Client: The target is a nucleotidyltransferase from Cyanophyceae, possibly just one domain of it. Where does the antibody Fv sit on it?

Consultant: On a mostly helical surface with an adjoining loop. The structures and each rise or fall in binding are computational predictions, with no measurement to confirm them.

Client: The target sequence is: MATNRDAEAILDIVDAAQQIQRAVRALTLEAFQSDREKQAAVLYFYIIIGEATKRVSTELRSQFPDIPWRDMAGLRDIAAHQYDRVDLETIWIITQTSIPDLLTRLEPLLEPPEESQ

The starting Fv is: VH: EVKLQESGPGLVAPSQSLSITCTVSGFSLLDYAVNWVRQPPGKGLEWLGMITRMSLKSYNSALKSRLSISKDNSKSQVFLKMNSLQTDDTARYYCARNLSRGEYFGLDYWGQGTSVTVSS VL: DIELTQSPASLAVSLGQRATISCRASKSVLKNGNEQLFWYQQKPGQPPKLLIYLASNRASGVPDRFWGSGSGTDFTLNIHPVEEEDAATYYCQHGDETVYTFGAGTKLEIK

The two are predicted to dock like this:
Amino acid sequence: MATNRDAEAILDIVDAAQQIQRAVRALTLEAFQSDREKQAAVLYFYIIIGEATKRVSTELRSQFPDIPWRDMAGLRDIAAHQYDRVDLETIWIITQTSIPDLLTRLEPLLEPPEESQ
Amino acid sequence: EVKLQESGPGLVAPSQSLSITCTVSGFSLLDYAVNWVRQPPGKGLEWLGMITRMSLKSYNSALKSRLSISKDNSKSQVFLKMNSLQTDDTARYYCARNLSRGEYFGLDYWGQGTSVTVSS
Amino acid sequence: DIELTQSPASLAVSLGQRATISCRASKSVLKNGNEQLFWYQQKPGQPPKLLIYLASNRASGVPDRFWGSGSGTDFTLNIHPVEEEDAATYYCQHGDETVYTFGAGTKLEIK
Repeated sequence: MATNRDAEAILDIVDAAQQIQRAVRALTLEAFQSDREKQAAVLYFYIIIGEATKRVSTELRSQFPDIPWRDMAGLRDIAAHQYDRVDLETIWIITQTSIPDLLTRLEPLLEPPEESQ
Repeated sequence: EVKLQESGPGLVAPSQSLSITCTVSGFSLLDYAVNWVRQPPGKGLEWLGMITRMSLKSYNSALKSRLSISKDNSKSQVFLKMNSLQTDDTARYYCARNLSRGEYFGLDYWGQGTSVTVSS
Repeated sequence: DIELTQSPASLAVSLGQRATISCRASKSVLKNGNEQLFWYQQKPGQPPKLLIYLASNRASGVPDRFWGSGSGTDFTLNIHPVEEEDAATYYCQHGDETVYTFGAGTKLEIK
């Protein structure tokens, strides 16, 4: 059973991931590479994902080994340490392929019984 | 069946760039990290770098300025690029999969490796 | 960054005897309750093969005559009884989220 702290952390992760998707919606890689405001927003939300992941209990993490918890926690470090020479192509690839997969893997943790019909 | 296979140029001139492709099957690159390791003839193993499930990257600090690792999850391919080759970059180059999806930092499946000779 | 020192660089062991290979880390390899130390066997012309994970666990298909032990900074790989097919070079390895390191290797020869 997830704790309230775990539930809050998962919601923060999902919200941040969805904000990243909204920020890059309809952009090309070239457009993203030339838009510092979008870049800053995306990197900020990656920091949020990384920090929120560190708050998730080891007990919950062990129950869902398919979720890449280690990589998620590491997203803060890459976003925070790359602002001078941000590897935008890597950030783009993570955003385009890994973020949708992550949201799918997190879905079971978000569906409380009371929301089902 | 888990498999990894490297494909590279074989012979490269000094100062040129090396590109090697690791093609994987039997697992998803969204589930496992992949590492690059090289071995000069008659010598030991040297870790070059890795790319994680979510495409985070790390490199051997001594080589970082010359290395680039990337992947294409949909094609099940991992790429290594190394610039400014010298003769002491002559080695067999391996890709290897991390043991687990999580917190074990060992390498359970290795490709056969591809030989790269740097010679004029 | 952790350095791994293997000893000896080579050894020759008679069939049926025990081979003991040492790997010493410059810092503790313990992380979240796990000793992040791994052993590999490499025969000539072949890629390395994982033998031991997390210091003491045998990988799939590895005979029980191979075993690892140790904690913190000092680790050993033992082979007993040594068989002809064990002639190979053995490597220890450590890894974390950002850096992987191999020992220099130990060559085992059969007398």

Consultant: Numbering runs sequentially along each chain. Binder residues carry HC for the heavy chain or LC for the light chain, and unlabelled ones belong to the target. Each candidate is compared with the running best, initially the starting Fv.

Client: What happens with HC leucine 30 to aspartate?

Consultant: Computed binding goes down sharply. In CDR-H1, the leucine only grazes the target's Ser98, Asp101 and Arg105, and with aspartate the complex cannot be placed reliably. A negative charge near Asp101 may be unwelcome, even with Arg105 close by.

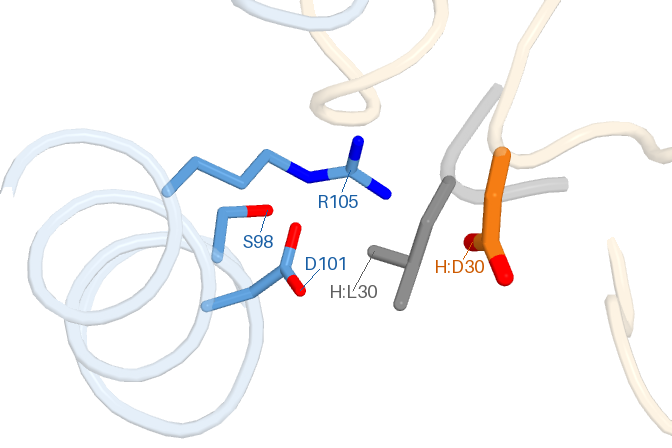
HC leucine 30 to aspartate, with the old side chain gray, the new one orange and the target's Ser98, Asp101 and Arg105 blue. These views use one predicted model apiece and draw its polar contacts as dashes; some don't hold up in repeat predictions, and the text doesn't count them.

Client: And HC asparagine 98 to tyrosine?

Consultant: It is predicted to bind more weakly. This CDR-H3 asparagine has no lasting target contact, and the tyrosine version has no dependable pose. Contacts don't explain the drop, though a bulky ring might disturb the loop.

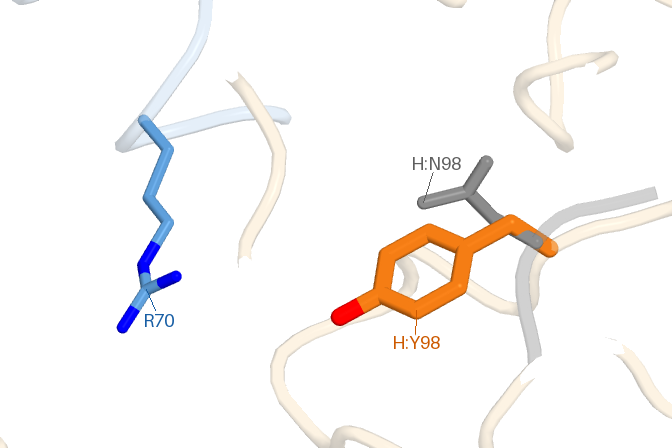
HC asparagine 98 to tyrosine, shown with the target's Arg70.

Client: What about HC asparagine 98 to aspartate?

Consultant: Computed binding goes up, and this becomes the running best. Neither residue holds a steady contact here, so the reason is uncertain. Aspartate keeps roughly the same shape while adding a negative charge, which plausibly suits the target's nearby Arg70.

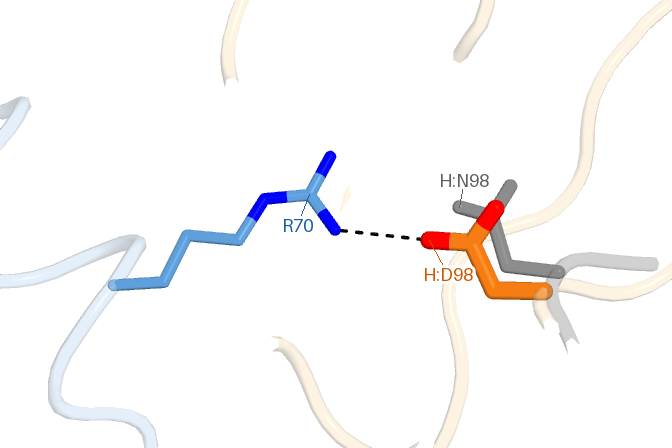
HC asparagine 98 to aspartate, shown with the target's Arg70.

Client: How does HC arginine 53 to glycine fare?

Consultant: The edit is predicted to be strongly deleterious. In CDR-H2, the arginine hydrogen-bonds to the backbone of Asp66, lies against Pro68 and uses its own backbone to bond with Asp71. Glycine leaves the pose unresolved. Losing that side chain's reach probably outweighs any relief from its closeness to the positive Arg105.

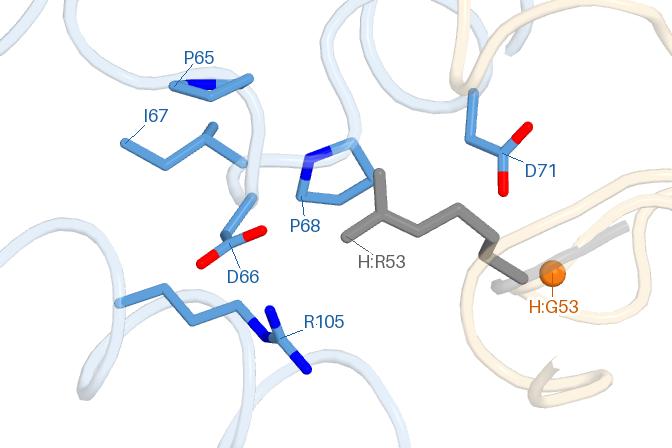
HC arginine 53 to glycine, beside the target's Asp66, Pro68, Asp71 and Arg105.

Client: What does HC leucine 56 to asparagine do?

Consultant: That candidate is predicted to bind far more weakly. The CDR-H2 leucine nestles against Asp71, Gly74, Leu75, Ile78 and Ile94, a largely nonpolar patch. Asparagine yields no trustworthy pose, presumably because a polar amide gives up water there and gets little in return.

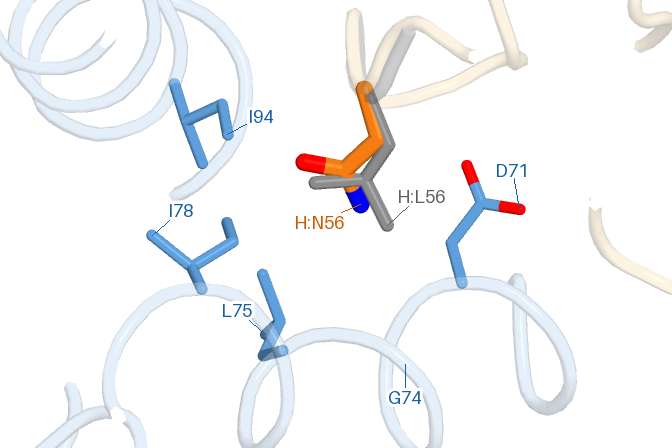
HC leucine 56 to asparagine, laid onto the earlier design's pose, with the target's Gly74, Leu75, Ile78 and Ile94.

Client: And HC arginine 101 to proline?

Consultant: It is predicted to be neutral, so the arginine stays. That CDR-H3 residue forms a salt bridge with Asp66 but also sits near the like charge of Arg105. Proline only brushes Pro65 and Arg70. The lost attraction and the lost repulsion may roughly cancel.

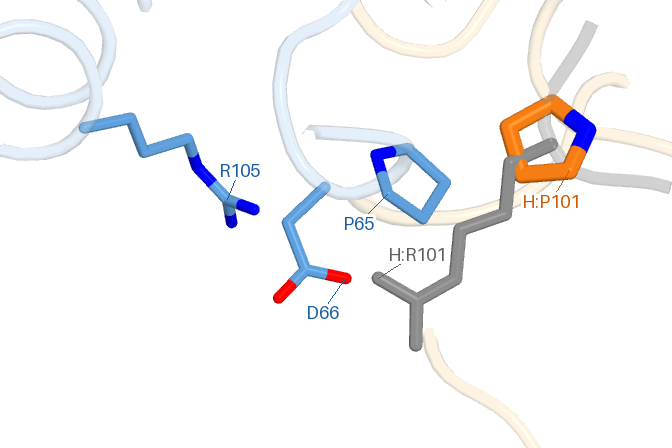
HC arginine 101 to proline, near the target's Pro65, Asp66 and Arg105.

Client: What comes of HC methionine 54 to glycine?

Consultant: Computed binding drops steeply. From CDR-H2, methionine fits against Pro68, Asp71, Met72 and Ser98, while its backbone hydrogen-bonds to Asp71 and Ser98. With glycine, no convincing arrangement emerges. It likely leaves that space empty and loosens the backbone that makes those bonds.

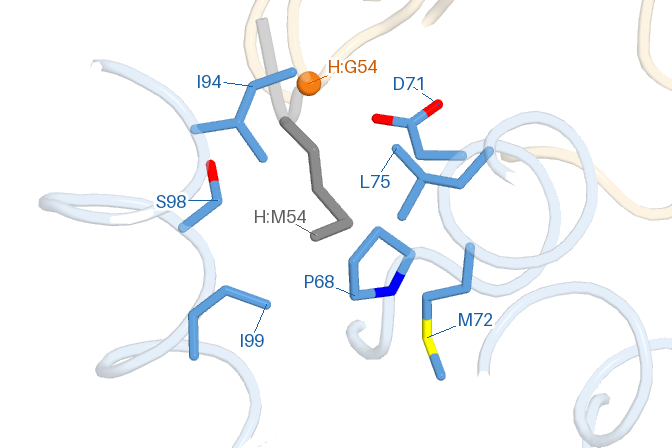
HC methionine 54 to glycine, among the target's Pro68, Asp71, Met72 and Ser98.

Client: How about LC threonine 98 to phenylalanine?

Consultant: It is predicted to bind much more tightly and is carried forward. The CDR-L3 threonine has no persistent contact, whereas the ring rests on Arg70 and Gly74. HC Ser100 and LC Tyr100 also gain hydrogen bonds to Arg70, while HC Leu30 loses contact with Asp101. Glycine leaves a helix surface open to a flat ring, which may also steady Arg70 for its other partners.

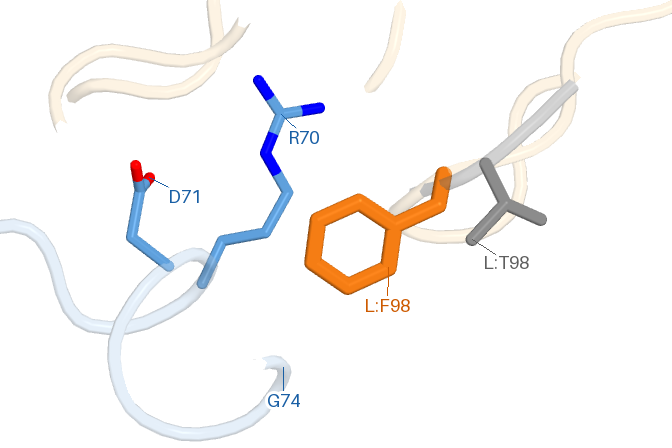
LC threonine 98 to phenylalanine, beside the target's Arg70, Asp71 and Gly74.

Client: And HC arginine 53 to histidine?

Consultant: Computed binding goes down by a wide margin. The arginine still engages Asp66, Pro68 and Asp71, but histidine gives no reliable pose. Being shorter and mostly uncharged, it probably cannot reproduce the bond to the Asp66 backbone, and neither can glycine.

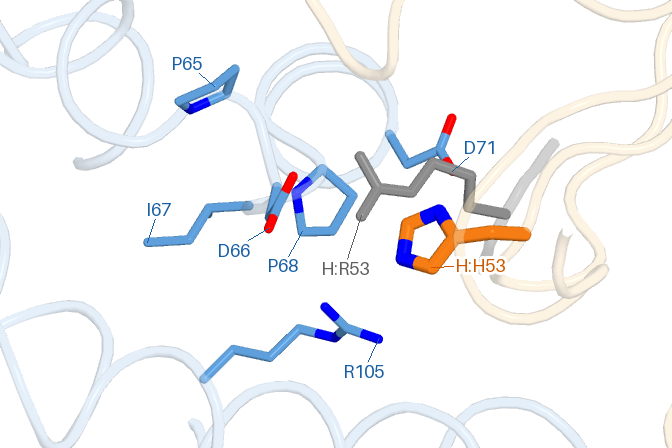
HC arginine 53 to histidine, beside the target's Asp66, Pro68, Asp71 and Arg105.

Client: What is the prediction for HC serine 55 to valine?

Consultant: The edit is predicted to be beneficial and joins the running best. This CDR-H2 serine only skims Asp71, Thr90 and Ile94. Valine settles against Ile93, and neighboring HC Met54 picks up Leu102. A compact hydrocarbon seems to match this isoleucine-rich surface better than a hydroxyl.

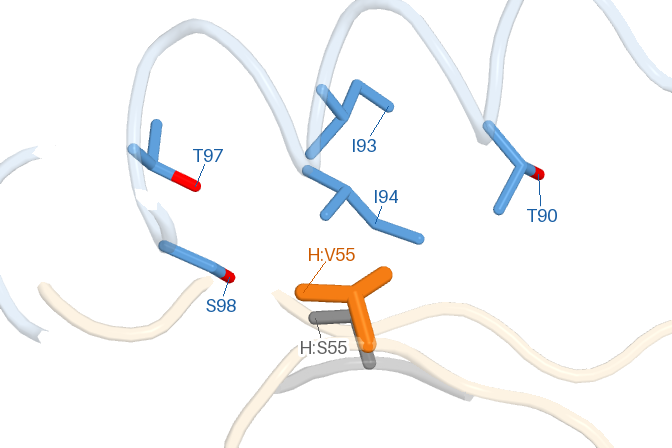
HC serine 55 to valine, facing the target's Thr90, Ile93 and Ile94.

Client: Then what about HC valine 55 to leucine?

Consultant: Computed binding goes down. Leucine keeps Ile93 and adds Ile94, and HC Glu103 gains a salt bridge with Arg61. However, HC Met54 loses its Leu102 contact and its backbone bond to Ser98. The larger side chain may nudge that neighbor out of place.

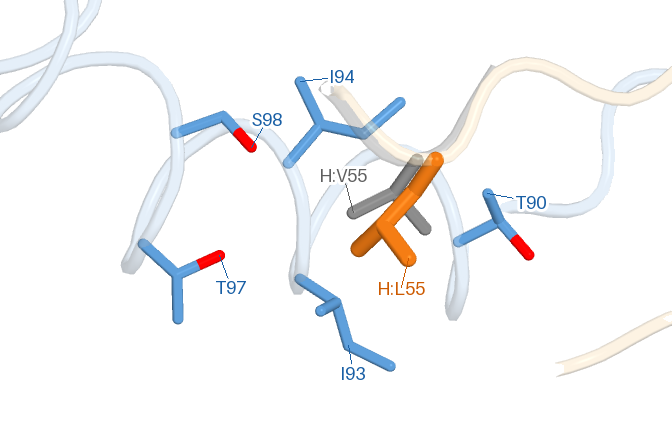
HC valine 55 to leucine, facing the target's Thr90, Ile93 and Ile94.

Client: And HC leucine 56 to isoleucine?

Consultant: Weaker binding is predicted. Both isomers touch Asp71, Gly74 and Ile78, and HC Val55 gains Ile94, but the backbone bond from HC Met54 to Ser98 disappears. Branching nearer the backbone may shift the loop. Taken with asparagine, this suggests that shape matters here as well as nonpolar character.

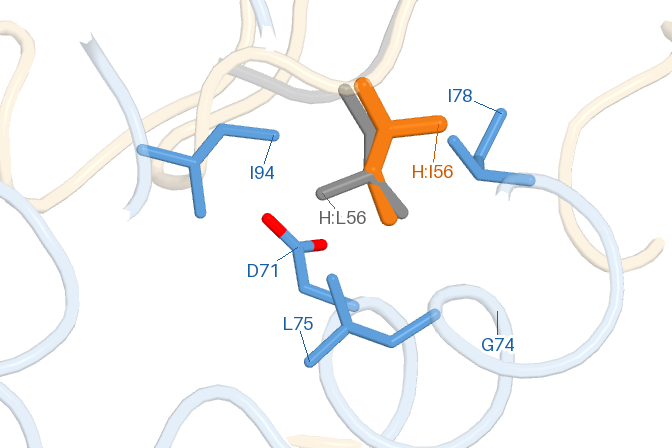
HC leucine 56 to isoleucine, against the target's Asp71, Gly74 and Ile78.

Client: How does HC glycine 102 to lysine turn out?

Consultant: It is predicted to be highly deleterious. The CDR-H3 glycine lightly touches Pro65, and lysine finds no steady partner. LC Phe98 leaves Arg70 and Gly74 for Asp77, and LC Tyr100 loses its bond to Arg70, although HC Glu103 pairs with Arg61. Adding a side chain may reshape the loop and unsettle the contacts around Arg70.

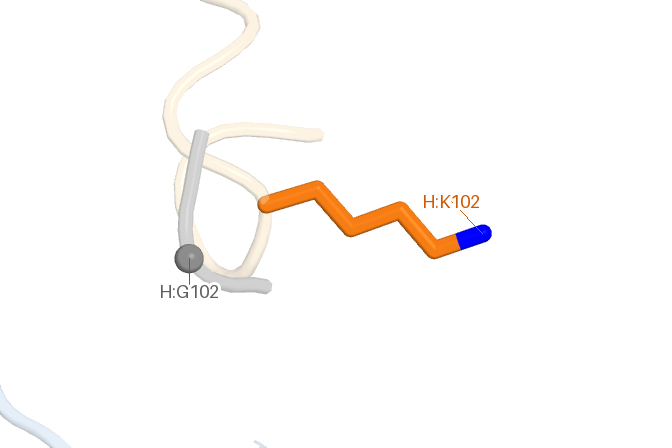
HC glycine 102 to lysine, with the old binder laid onto the new pose and no target residue close enough to draw.

Client: What about LC glutamate 97 to tryptophan?

Consultant: This candidate is predicted to bind much more weakly. The CDR-L3 glutamate lies along Arg70 and bonds to it through its backbone. Tryptophan covers Arg70, Asp71 and Gly74 without that bond. HC Leu56 trades Gly74 for Ile94 and HC Arg101 reaches Pro65, but HC Met54 loses Leu102, HC Lys57 loses its hydrogen bond to Thr90, and HC Asp31 approaches the like-charged Asp66. The big ring appears to displace the heavy chain, and it also removes a negative charge near Arg70.

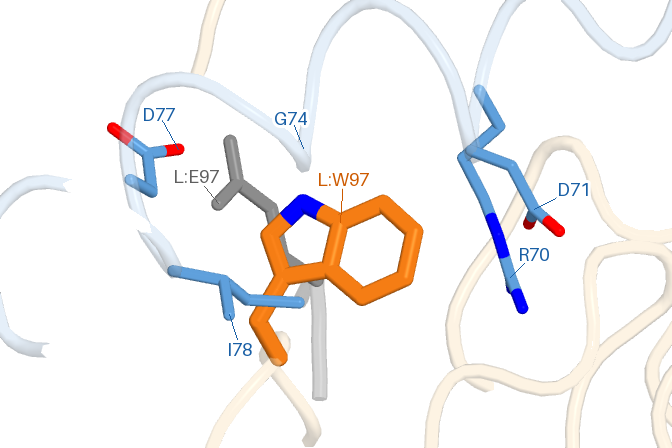
LC glutamate 97 to tryptophan, with the old binder laid onto the new pose, by the target's Arg70, Asp71 and Gly74.

Client: And HC threonine 52 to arginine?

Consultant: Computed binding falls a long way. The CDR-H2 threonine sits against Asp71 and hydrogen-bonds to it. Arginine makes a salt bridge there instead, and HC Val55 gains Ile94. Yet HC Met54 loses Leu102 and its bond to Ser98, and LC Glu97 loses its bond to Arg70. The space probably cannot take so long a side chain, whatever its charge.

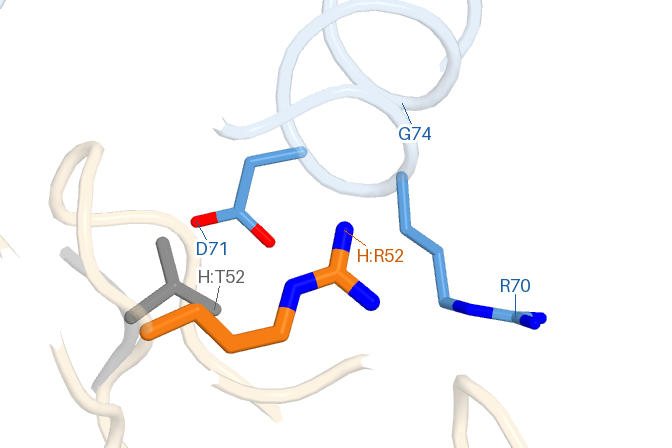
HC threonine 52 to arginine, next to the target's Arg70, Asp71 and Gly74.

Client: What happens with HC aspartate 98 to valine?

Consultant: The edit is predicted to be deleterious. In the running best, this aspartate now forms a salt bridge with Arg70, while valine has no stable contact. LC Glu97 loses its bond to Arg70, LC Phe98 slips off Arg70 and Gly74, and LC Lys31 brings a positive charge near Arg70. HC Met54 gains Met72 and the HC Gly102 backbone bonds to Arg70, but apparently neither makes up for the missing acid.

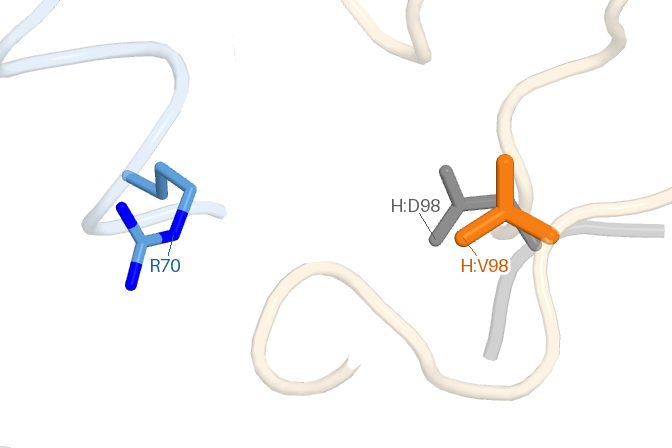
HC aspartate 98 to valine, shown with the target's Arg70.

Client: And HC methionine 54 to threonine?

Consultant: Far weaker binding is predicted. Methionine contacts Pro68, Asp71, Ser98 and Leu102, with backbone bonds to Asp71 and Ser98, and the threonine version cannot be positioned with any certainty. Like glycine, it is probably too short to fill the space.

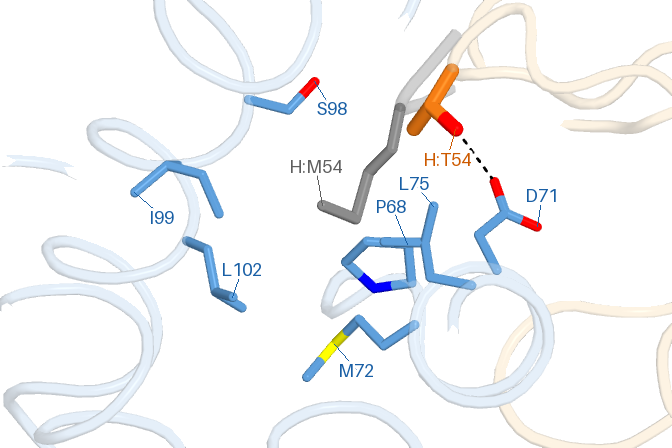
HC methionine 54 to threonine, among the target's Pro68, Asp71, Ser98 and Leu102.

Client: Which design comes out best overall?

Consultant: The one combining HC asparagine 98 to aspartate, LC threonine 98 to phenylalanine and HC serine 55 to valine. It is predicted to bind far more tightly than the start, with a confidently modelled interface.

Its sequence is: VH: EVKLQESGPGLVAPSQSLSITCTVSGFSLLDYAVNWVRQPPGKGLEWLGMITRMVLKSYNSALKSRLSISKDNSKSQVFLKMNSLQTDDTARYYCARDLSRGEYFGLDYWGQGTSVTVSS VL: DIELTQSPASLAVSLGQRATISCRASKSVLKNGNEQLFWYQQKPGQPPKLLIYLASNRASGVPDRFWGSGSGTDFTLNIHPVEEEDAATYYCQHGDEFVYTFGAGTKLEIK

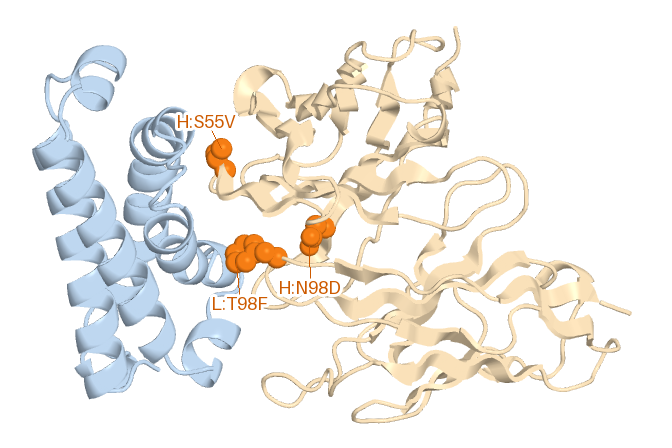
The whole final complex, with the target pale blue, the binder pale orange and the side chains that differ from the start as orange spheres.

Client: So what does this target want from a binder?

Consultant: The predictions favor a closely fitted CDR-H2: small, polar HC Thr52 at Asp71, long HC Arg53 reaching the Asp66 backbone, and nonpolar HC Met54 between Pro68 and Leu102. They favor compact HC Val55 on Ile93 and HC Leu56 over Gly74 and Ile78. Around the target's Arg70, they favor acidic HC Asp98 and LC Glu97 and aromatic LC Phe98, supported by hydrogen bonds from HC Ser100 and LC Tyr100.

They disfavor shortening HC Arg53 or HC Met54, putting a polar residue at HC 56 or an acid at HC 30, and adding bulk at HC 52, HC 102 or LC 97. The salt bridge from HC Arg101 looks dispensable, and a new contact is a poor bargain when it costs those already made by HC Met54 or around Arg70.